Reading an antibody interface on kinesin light chain, mutation by mutation

The target is kinesin light chain from Adineta, possibly a single domain of it; light chains of this family help the kinesin motor attach to its cargo. The binder is an antibody Fv, a heavy variable domain (H:) paired with a light variable domain (L:). Residues are numbered sequentially along each chain shown, and target residues carry no prefix.

Target sequence: MGDYSRALSSYEQALHIQQASLPSNHPDVASSYNNIGSVYRNMGDYSRALSSHEQALHIQQASLPSNHPDVASSYNNIGNVYSDMGDYPNACLFYECALEIGQQVLPSTHSHLQLYKRKVEETQTYYHYTWFS

Starting binder sequence: VH: DVQLQESGPSLVKPSQTLSLTCSVTGDSVSSGIWSWIRKFPGNRLEYMGFVDYDGISGYNPSLKSRISITRDTSKNQYYLDLNSVTTEDTATYYCANDSLEYWGQGTLVTVSA VL: DIVLTQSPATLSVTPGNSVSLSCRASQSIQQFLHWYQQKSHESPRLLIKYANRLISGIPSRFSGSGSGTDFTLSINSVETEDFGMYFCQQSLEPPVTFGGGTKLEIK

Structure prediction before any mutation:
């Protein structure tokens, strides 16, 4: 728990400095929000994890092509938070967003494309298990 | 590039078991989740159930224990068995992938004495 | 089960005019609503997923909107190839359910 607090404080200080000196749509600002989101996810603070990752995605959507690999990475990050929450329909939705980008821009054997495919399959399986309940 | 095709009888008598096959090309039955859907006269669609990549099946409660969905990964096929049919089971039967983006052409099955 | 109610049951339109088709869910399904077209003797064709995401290869005259319980499929400047049945489908809670359909026919 202490390691997460120090990591969070460091990333938030970096973000504060970046916001004072960089354009709001700068890639480093989006990267900082993704780092902060990952720390909140590890702490179990899913509300703040989602807010941070969504902010990173918003910044990237304003400055990058819709099929950029970094956009796919942010979708995957959001999917991971929903998966930890047990919200498998939303997890699947965001993993599918990452997969669609990967299918457009990555070779069929690329490790990130295979990861996104597996995440979609895994979250669909958890969703379907409600049929047995 | 995924293609699905239904096959089986077009006429089944009441109280018999309706058995259909879905042949899949362009993807492996062993690596996905595969569905059966039917459309009744009057255009009502009903999702029937699925079989997943571990061979585990799930079914619409409306069909209770009358339904079985299985697969044969060596033939790249999956199957629908619907027991104790009545005329109310007359429908066009479709196989489809999990996201319901790829559908077979459908096969009309009439249940009639 | 989540009930999807489509209206109107039949919609008559002159080619070139625009139309809107309604789908209402019995409880919130967030954005987990999908739209299909089915012409006579064809299998269903996915048009729109997650309320508003147009499927690759579907003409841009098709669009979707809504979230929660109220959803709309819009067709700008209907073409003769657009006539047929339209279904909505929800994927939030099993079992997957479909709406009763709207028949789009020539006026």
């Amino acid at each position: 728990m202490g390691d997460y607090s120090r990591a969070l404080s460091s990333y938030e200080q970096a973000l504060h400095i970046q916001q004072a000196s960089l354009p709001s749509n700068h890639p480093d600002v989006a990267s900082s929000y993704n780092n902060i989101g990952s720390v909140y996810r590890n702490m179990g603070d899913y509300s703040r994890a989602l807010s941070s990752h969504e902010q990173a995605l918003h910044i990237q959507q304003a400055s990058l092509p819709s099929n950029h690999p970094d956009v796919a990475s942010s979708y995957n990050n959001i999917g991971n938070v929903y998966s930890d929450m047990g919200d498998y329909p939303n997890a699947c939705l965001f993993y599918e967003c990452a997969l669609e980008i990967g299918q457009q821009v990555l070779p069929s054997t690329h490790s990130h494309l295979q990861l996104y495919k597996r995440k979609v399959e895994e979250t669909q399986t958890y969703y379907h298990y409600t049929w047995f309940s | 590039d995924v293609q699905l095709q239904e096959s089986g009888p077009s006429l089944v008598k009441p109280s018999q078991t309706l058995s259909l096959t879905c042949s899949v090309t362009g993807d492996s039955v062993s690596s996905g989740i595969w569905s059966w859907i039917r459309k009744f006269p009057g255009n009502r669609l009903e999702y029937m159930g699925f079989v997943d990549y571990d061979g585990i099946s799930g079914y619409n409660p409306s069909l209770k224990s009358r339904i079985s969905i299985t697969r044969d990964t060596s033939k790249n096929q999956y199957y629908l068995d619907l027991n104790s049919v009545t005329t109310e089971d007359t429908a066009t039967y479709y196989c489809a992938n999990d996201s319901l983006e790829y559908w077979g052409q459908g096969t009309l099955v009439t249940v009639s004495a | 089960d989540i009930v999807l109610t489509q209206s109107p049951a039949t919609l008559s339109v002159t080619p070139g005019n625009s139309v809107s088709l309604s789908c209402r869910a019995s409880q919130s399904i967030q954005q987990f609503l999908h739209w299909y077209q089915q012409k006579s003797h064809e299998s269903p064709r996915l048009l729109i997923k997650y309320a508003n995401r147009l499927i690759s290869g579907i003409p841009s005259r098709f669009s979707g909107s809504g979230s929660g319980t109220d959803f709309t499929l819009s067709i700008n400047s209907v073409e003769t190839e657009d006539f047929g049945m339209y279904f909505c489908q929800q994927s939030l809670e099993p079992p997957v359910t479909f709406g009763g359909g709207t028949k789009l026919e020539i006026k």

The site lies on helices and has two parts. One, running from Pro89 to Glu100, offers Pro89, Asn90 and Leu93, then the acids Glu96 and Glu100. The light chain covers it: L:Phe32 lies against Pro89, Asn90 and Leu93, L:Tyr50 hydrogen-bonds to Glu96, and L:Lys49 forms a salt bridge with Glu100. The other, from Glu121 to Phe132, is rich in aromatic residues. There H:Ile33, H:Phe50, H:Tyr53 and H:Ile56 meet Gln124, Thr125, His128, Trp131 and Phe132, while L:Pro94 and L:Pro95 reach Trp131 from the light-chain side.

Both the structures and the outcomes here are computed, and no experiment has yet tested whether any of these designs binds. Each variant is compared with the parent sequence, the best design so far, and replaces it only if it ranks higher.

1. What happens when two heavy-chain side chains are swapped for close relatives, H:p.Ile33Leu + H:p.Asp52Glu? The variant is predicted to bind more weakly, so the parent sequence stays. In the parent, H:Ile33 in CDR-H1 packs against target Gln124 and His128, and H:Asp52 in CDR-H2 lightly touches Thr125 and Tyr129. Neither new side chain is placed with confidence. Both mutations keep the chemical character of the original, so a small difference in shape or length may matter here, but the pair cannot show at which position.

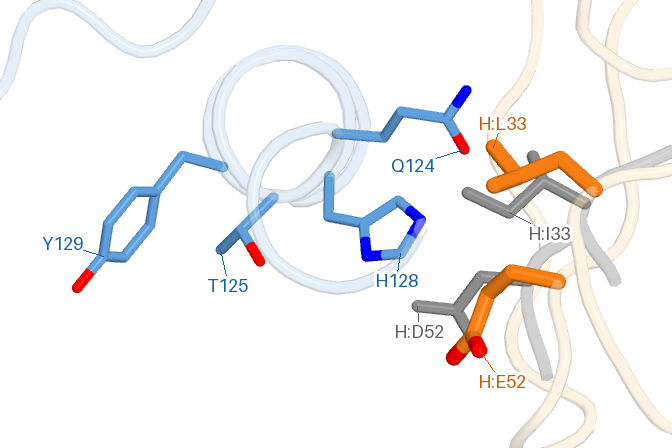
Close-up of H:p.Ile33Leu + H:p.Asp52Glu near target Gln124, Thr125, His128 and Tyr129, with old side chains gray, new ones orange and target residues blue. Throughout, dashed lines are the polar contacts of just the one model drawn; the text follows the consensus of the predictions, so the two can differ.

2. Does it help to trim one CDR-H1 side chain and put a polar ring in CDR-L1, with H:p.Ile33Val + L:p.Phe32His? This variant ranks higher than the parent sequence and replaces it. H:Val33 still packs on His128 but gives up Gln124. L:His32 keeps the neighbors of the old phenylalanine, target Pro89, Asn90 and Leu93, and adds a hydrogen bond to Asn90. A polar ring probably suits this spot because it can pack and also satisfy a polar neighbor. Elsewhere, L:Lys49 gains a salt bridge with Glu96 and L:Arg53 one with Glu100, while H:Tyr53 loses its hydrogen bond to Thr125. The gain belongs to the pair, since neither mutation is tried alone.

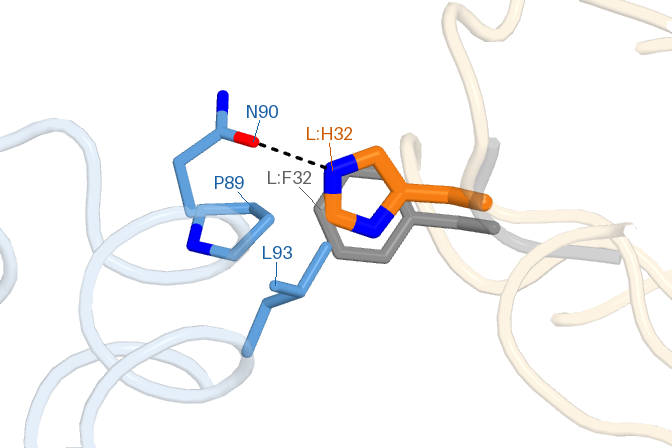
Close-up of L:p.Phe32His beside target Pro89, Asn90 and Leu93.

3. In CDR-L3, what does a longer, flexible side chain do in place of a proline, as in L:p.Pro94Met? It is predicted to bind far more tightly, and this single mutation becomes part of the parent sequence. L:Pro94 packs on target Tyr127 and Trp131; L:Met94 keeps both and also reaches His128. The likely reason is that methionine offers more nonpolar surface to an aromatic patch. The heavy chain shifts too: the backbone of H:Gly32 now hydrogen-bonds to Glu121, and H:Phe50 and H:Asp52 pack on Tyr129, whereas H:Asp98 loses its contacts with His128.

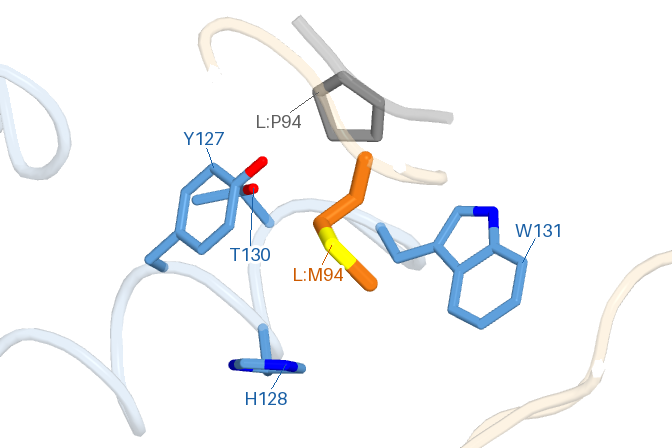
Close-up of L:p.Pro94Met near target Tyr127, His128, Thr130 and Trp131.

4. If methionine is tried in CDR-H2 while a CDR-L3 leucine is reshaped, H:p.Phe50Met + L:p.Leu92Ile, how does the variant fare? It ranks far lower, and the parent sequence is kept. H:Phe50 sits among target His128, Tyr129, Trp131 and Phe132; H:Met50 holds on to only His128 and Phe132. L:Ile92 packs on Pro89 just as L:Leu92 does. The contacts therefore point toward the lost aromatic ring at H:50 as the likelier cause, though the two mutations are not separated. The H:Gly32 backbone hydrogen bond to Glu121 also disappears.

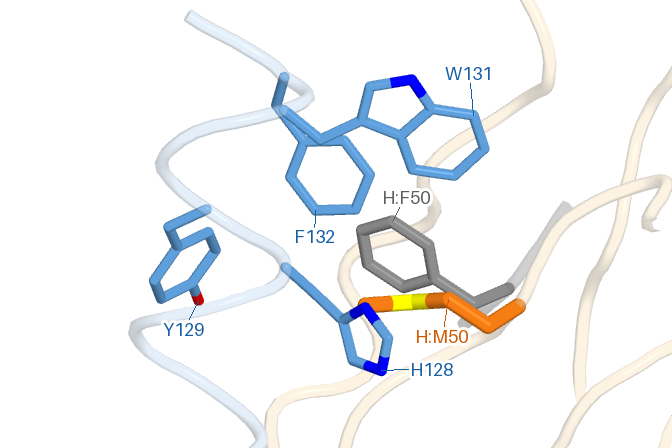
Close-up of H:p.Phe50Met near target His128, Tyr129, Trp131 and Phe132.

5. What if a positive charge is added in CDR-H1 and another is removed from the light-chain framework, H:p.Ser31Lys + L:p.Lys49Tyr? The prediction is far weaker binding, and the parent sequence remains. H:Ser31 only grazes Glu121, but L:Lys49 forms salt bridges with both Glu96 and Glu100. Neither replacement has a reliable modeled position. Tyrosine carries no positive charge to pair with those two acids, which probably contributes; the share owed to H:Lys31 is unknown.

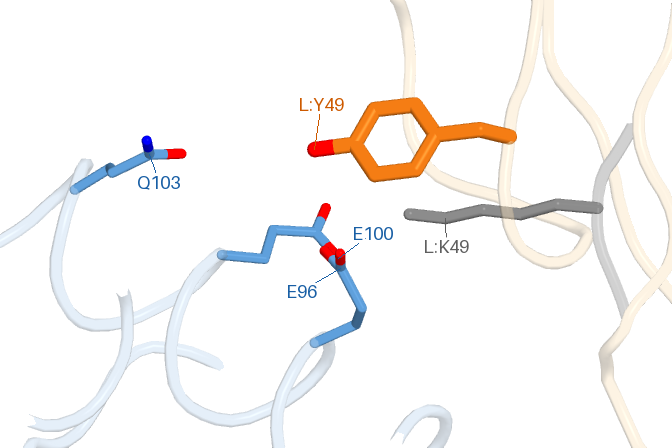
Close-up of L:p.Lys49Tyr near target Glu96, Glu100 and Gln103.

6. Can the edge of the heavy-chain site accept two new acids, H:p.Gly58Glu + H:p.Ser99Asp? The variant ranks far below the parent sequence, which is carried on. H:Gly58 in CDR-H2 brushes Trp131 and Phe132, and H:Ser99 in CDR-H3 brushes Gln124. The model does not settle on a position for either acid. A plausible reading is that negative charge finds no partner beside these uncharged target residues, but the two positions are tested only together.

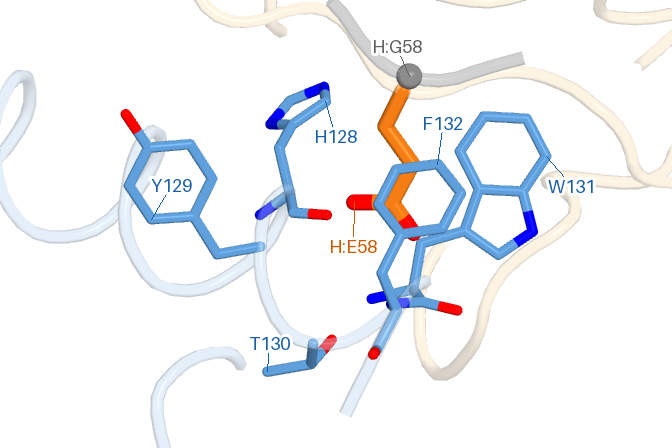
Close-up of H:p.Gly58Glu, laid onto the earlier design's pose, near target His128, Tyr129, Thr130, Trp131 and Phe132.

7. What does neutralizing one CDR-L3 acid do, in L:p.Glu93Gln alone? It is predicted to bind more weakly, so the parent sequence is unchanged. Before and after, residue L:93 makes only a glancing contact with target Tyr127. The one recorded loss lies elsewhere, the H:Gly32 backbone hydrogen bond to Glu121. The contacts at L:93 itself do not explain the result.

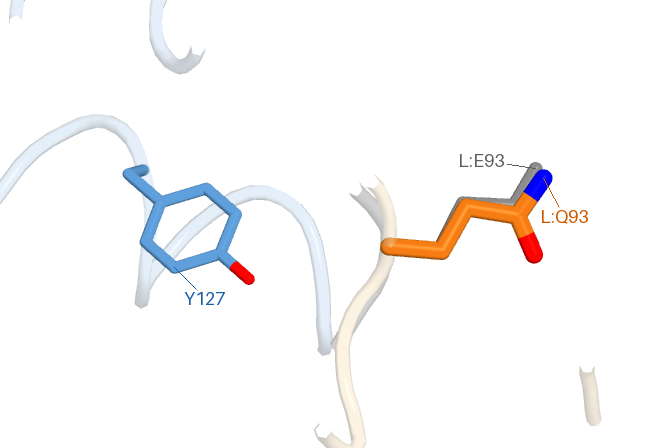
Close-up of L:p.Glu93Gln beside target Tyr127.

8. How does the interface respond when a hydroxyl is added to one CDR-H2 ring and a CDR-L2 tyrosine becomes aliphatic, H:p.Phe50Tyr + L:p.Tyr50Ile? This variant ranks far lower and is set aside. H:Phe50 packs in the aromatic cluster of His128, Tyr129, Trp131 and Phe132; L:Tyr50 packs on Leu93 and Glu96 and hydrogen-bonds to Glu96. Neither new side chain is modeled with confidence. Isoleucine has no polar group with which to keep the bond to Glu96, a probable part of the cost, but H:Tyr50 may add its own.

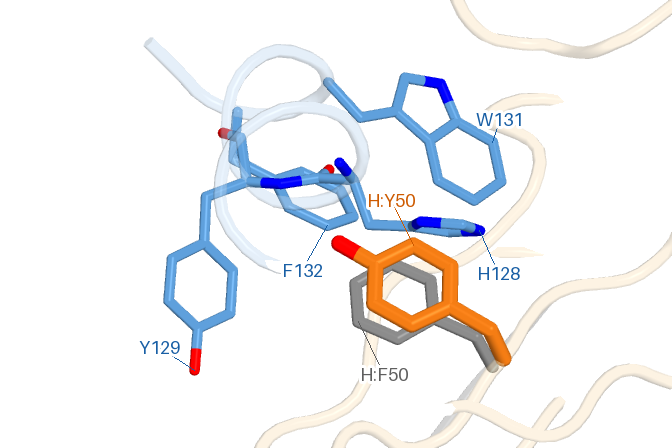
Close-up of H:p.Phe50Tyr, laid onto the earlier design's pose, near target His128, Tyr129, Trp131 and Phe132.

9. Are two conservative CDR-H2 changes tolerated, H:p.Ile56Leu + H:p.Tyr59Phe? Predicted binding is far weaker, and the parent sequence stands. Yet H:Leu56 packs on target Tyr129 as H:Ile56 does, and H:Phe59 keeps the faint contact with Trp131. Only the packing of nearby H:Phe50 on Tyr129 is lost. That seems a small change for so large a drop, and the contacts leave most of it unexplained.

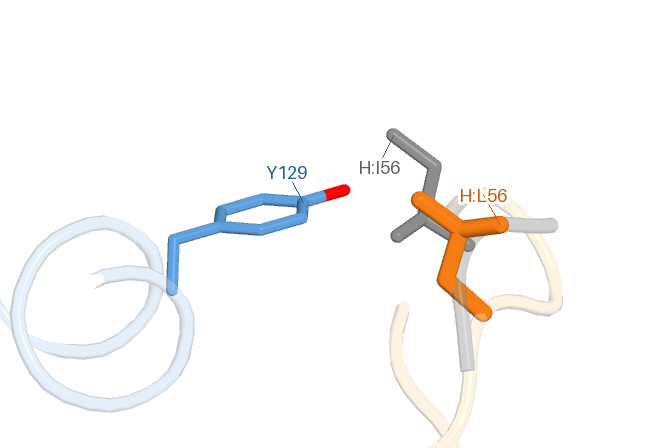
Close-up of H:p.Ile56Leu beside target Tyr129.

10. What follows from replacing the second CDR-L3 proline with a leucine, L:p.Pro95Leu? The variant is predicted to bind far more weakly, and the parent sequence is retained. L:Pro95 packs on Trp131, whereas L:Leu95 has no dependable placement. Because this mutation is alone, the drop belongs to it. Leucine is also nonpolar, so the proline's rigid shape may be what matters.

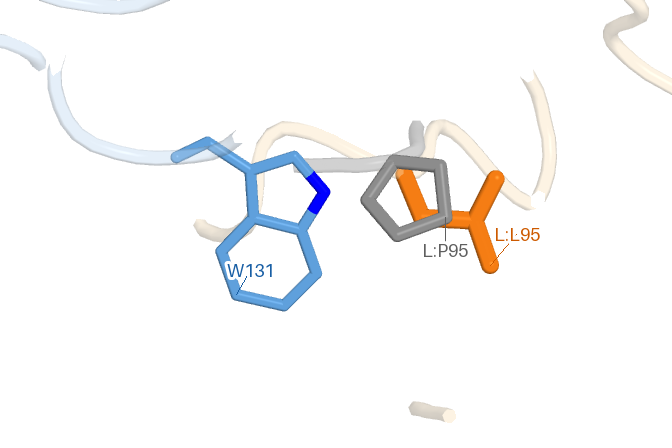
Close-up of L:p.Pro95Leu beside target Trp131.

11. Does it matter if the CDR-L2 tyrosine loses only its hydroxyl while a CDR-H2 isoleucine becomes methionine, H:p.Ile56Met + L:p.Tyr50Phe? It appears to, since the variant ranks far lower and the parent sequence continues. H:Ile56 packs on Tyr129, and L:Tyr50 both packs on and hydrogen-bonds to Glu96. The positions of both replacements are uncertain. Phenylalanine cannot make the side-chain hydrogen bond to Glu96, which likely hurts, although H:Met56 could be responsible for some or all of the loss.

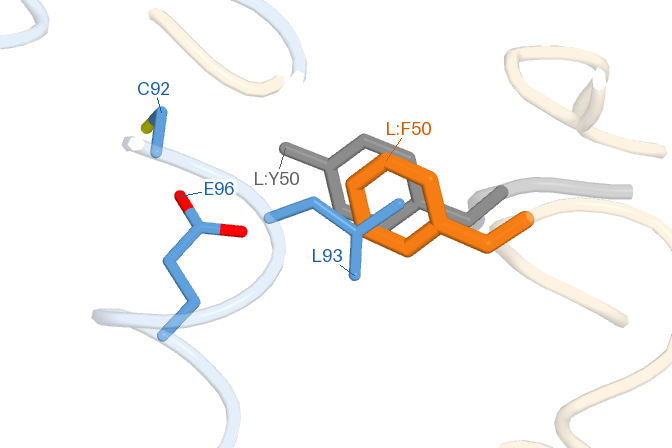
Close-up of L:p.Tyr50Phe near target Cys92, Leu93 and Glu96.

12. What if CDR-H1 gains a lysine and the CDR-L1 histidine becomes a plain aliphatic residue, H:p.Ser31Lys + L:p.His32Leu? The variant is predicted to bind far more weakly, leaving the parent sequence in place. L:Leu32 keeps Pro89 but loses Leu93 and both contacts with Asn90, including the hydrogen bond, which a nonpolar side chain cannot make. H:Lys31 finds no lasting partner on the target. Contacts from H:Gly32 to Glu121, H:Phe50 to Tyr129 and L:Leu92 to Pro89 also go. The lost polarity at L:32 is a reasonable suspect, but the mutations remain entangled.

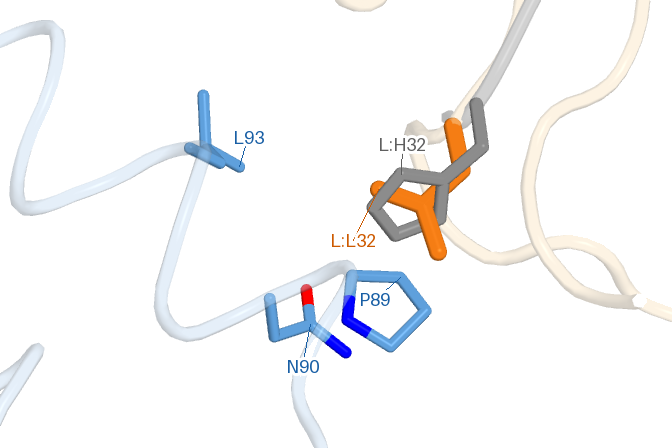
Close-up of L:p.His32Leu near target Pro89, Asn90 and Leu93.

13. Suppose the CDR-L3 glutamine returns, now joined by a smaller ring in CDR-H2: H:p.Tyr53His + L:p.Glu93Gln? This time the variant ranks higher and becomes the parent sequence. H:His53 still packs on Thr125, as H:Tyr53 does, and L:Gln93 still just grazes Tyr127. L:p.Glu93Gln alone ranks lower in the seventh comparison, so H:p.Tyr53His probably brings the benefit or changes how the glutamine is tolerated. It is not tested alone, and the nearly unchanged contacts do not reveal the cause.

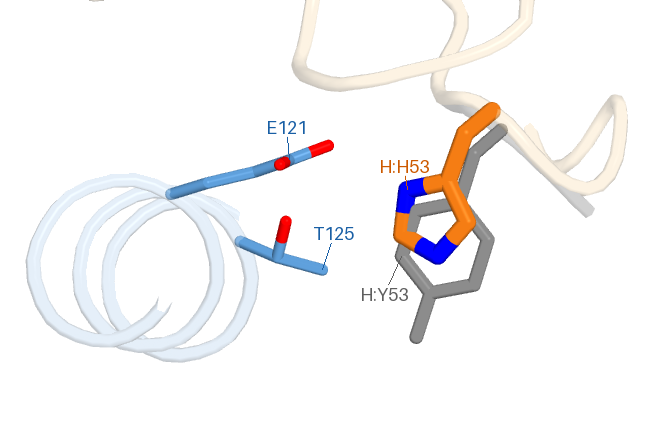
Close-up of H:p.Tyr53His near target Glu121 and Thr125.

14. Can a polar side chain stand in for the CDR-L3 leucine, L:p.Leu92Asn? The variant ranks about level with the parent sequence, which is kept. L:Leu92 packs on Pro89; L:Asn92 only skims Pro89 and Tyr127. The weaker packing brings no clear predicted penalty, suggesting that this edge contact contributes little.

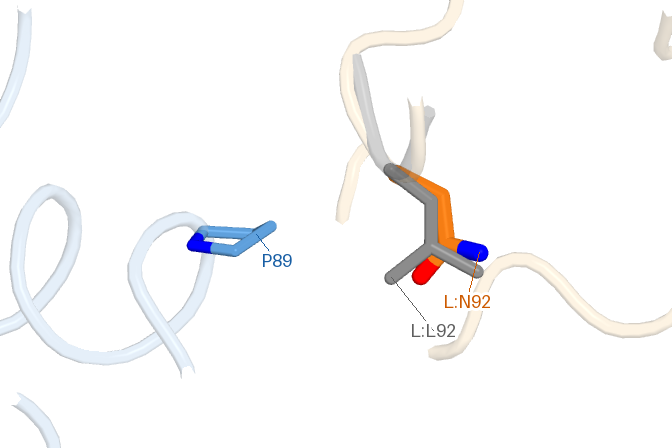
Close-up of L:p.Leu92Asn beside target Pro89.

15. Finally, what remains if the CDR-H1 valine is cut back to glycine, H:p.Val33Gly? Predicted binding is far weaker, so the parent sequence holds. H:Val33 packs on Thr125 and His128, and H:Gly33, with no side chain to offer, keeps no stable contact. H:Asp52 gains packing on Thr125, but the H:Gly32 backbone hydrogen bond to Glu121 is lost. As a single mutation, this ties the drop to position H:33, most simply through the missing nonpolar side chain.

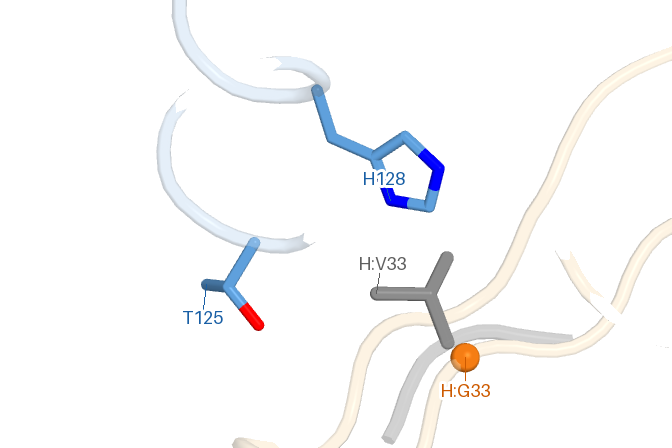
Close-up of H:p.Val33Gly near target Thr125 and His128.

The best design overall is the variant from the thirteenth comparison. It carries H:p.Ile33Val, H:p.Tyr53His, L:p.Phe32His, L:p.Glu93Gln and L:p.Pro94Met, and is predicted to bind far more tightly than the starting design.

Final binder sequence: VH: DVQLQESGPSLVKPSQTLSLTCSVTGDSVSSGVWSWIRKFPGNRLEYMGFVDHDGISGYNPSLKSRISITRDTSKNQYYLDLNSVTTEDTATYYCANDSLEYWGQGTLVTVSA VL: DIVLTQSPATLSVTPGNSVSLSCRASQSIQQHLHWYQQKSHESPRLLIKYANRLISGIPSRFSGSGSGTDFTLSINSVETEDFGMYFCQQSLQMPVTFGGGTKLEIK

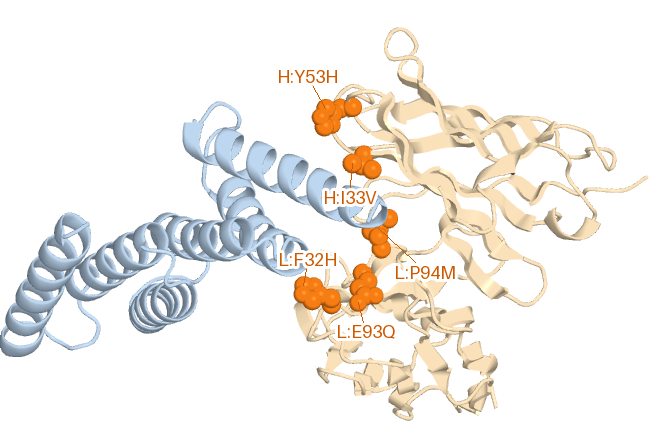
The whole final complex, with the target pale blue, the binder pale orange and the side chains that differ from the start shown as orange spheres.

What does this target want from a binder? On its aromatic part, the predictions favor nonpolar side chains that fill space. Methionine at L:94, across Tyr127, His128 and Trp131, has the clearest support, and proline at L:95 should stay. H:33 needs a side chain, with valine the best choice seen. Phenylalanine at H:50 and isoleucine at H:56 look worth keeping, though their replacements were tested only in pairs.

On the acidic part, the predictions favor lysine at L:49, facing Glu96 and Glu100, and tyrosine at L:50, which packs and hydrogen-bonds to Glu96. Histidine at L:32 suits the mixed surface of Pro89, Asn90 and Leu93. These three also rest on paired mutations.

The other positions call for caution. Lysine at H:31 appears only in variants that rank far lower, and so do the acids at H:58 and H:99, always with a partner mutation. Glutamine at L:93 ranks lower alone but higher beside histidine at H:53, so its value seems to depend on context. L:92 tolerates asparagine and looks like a freer place to explore.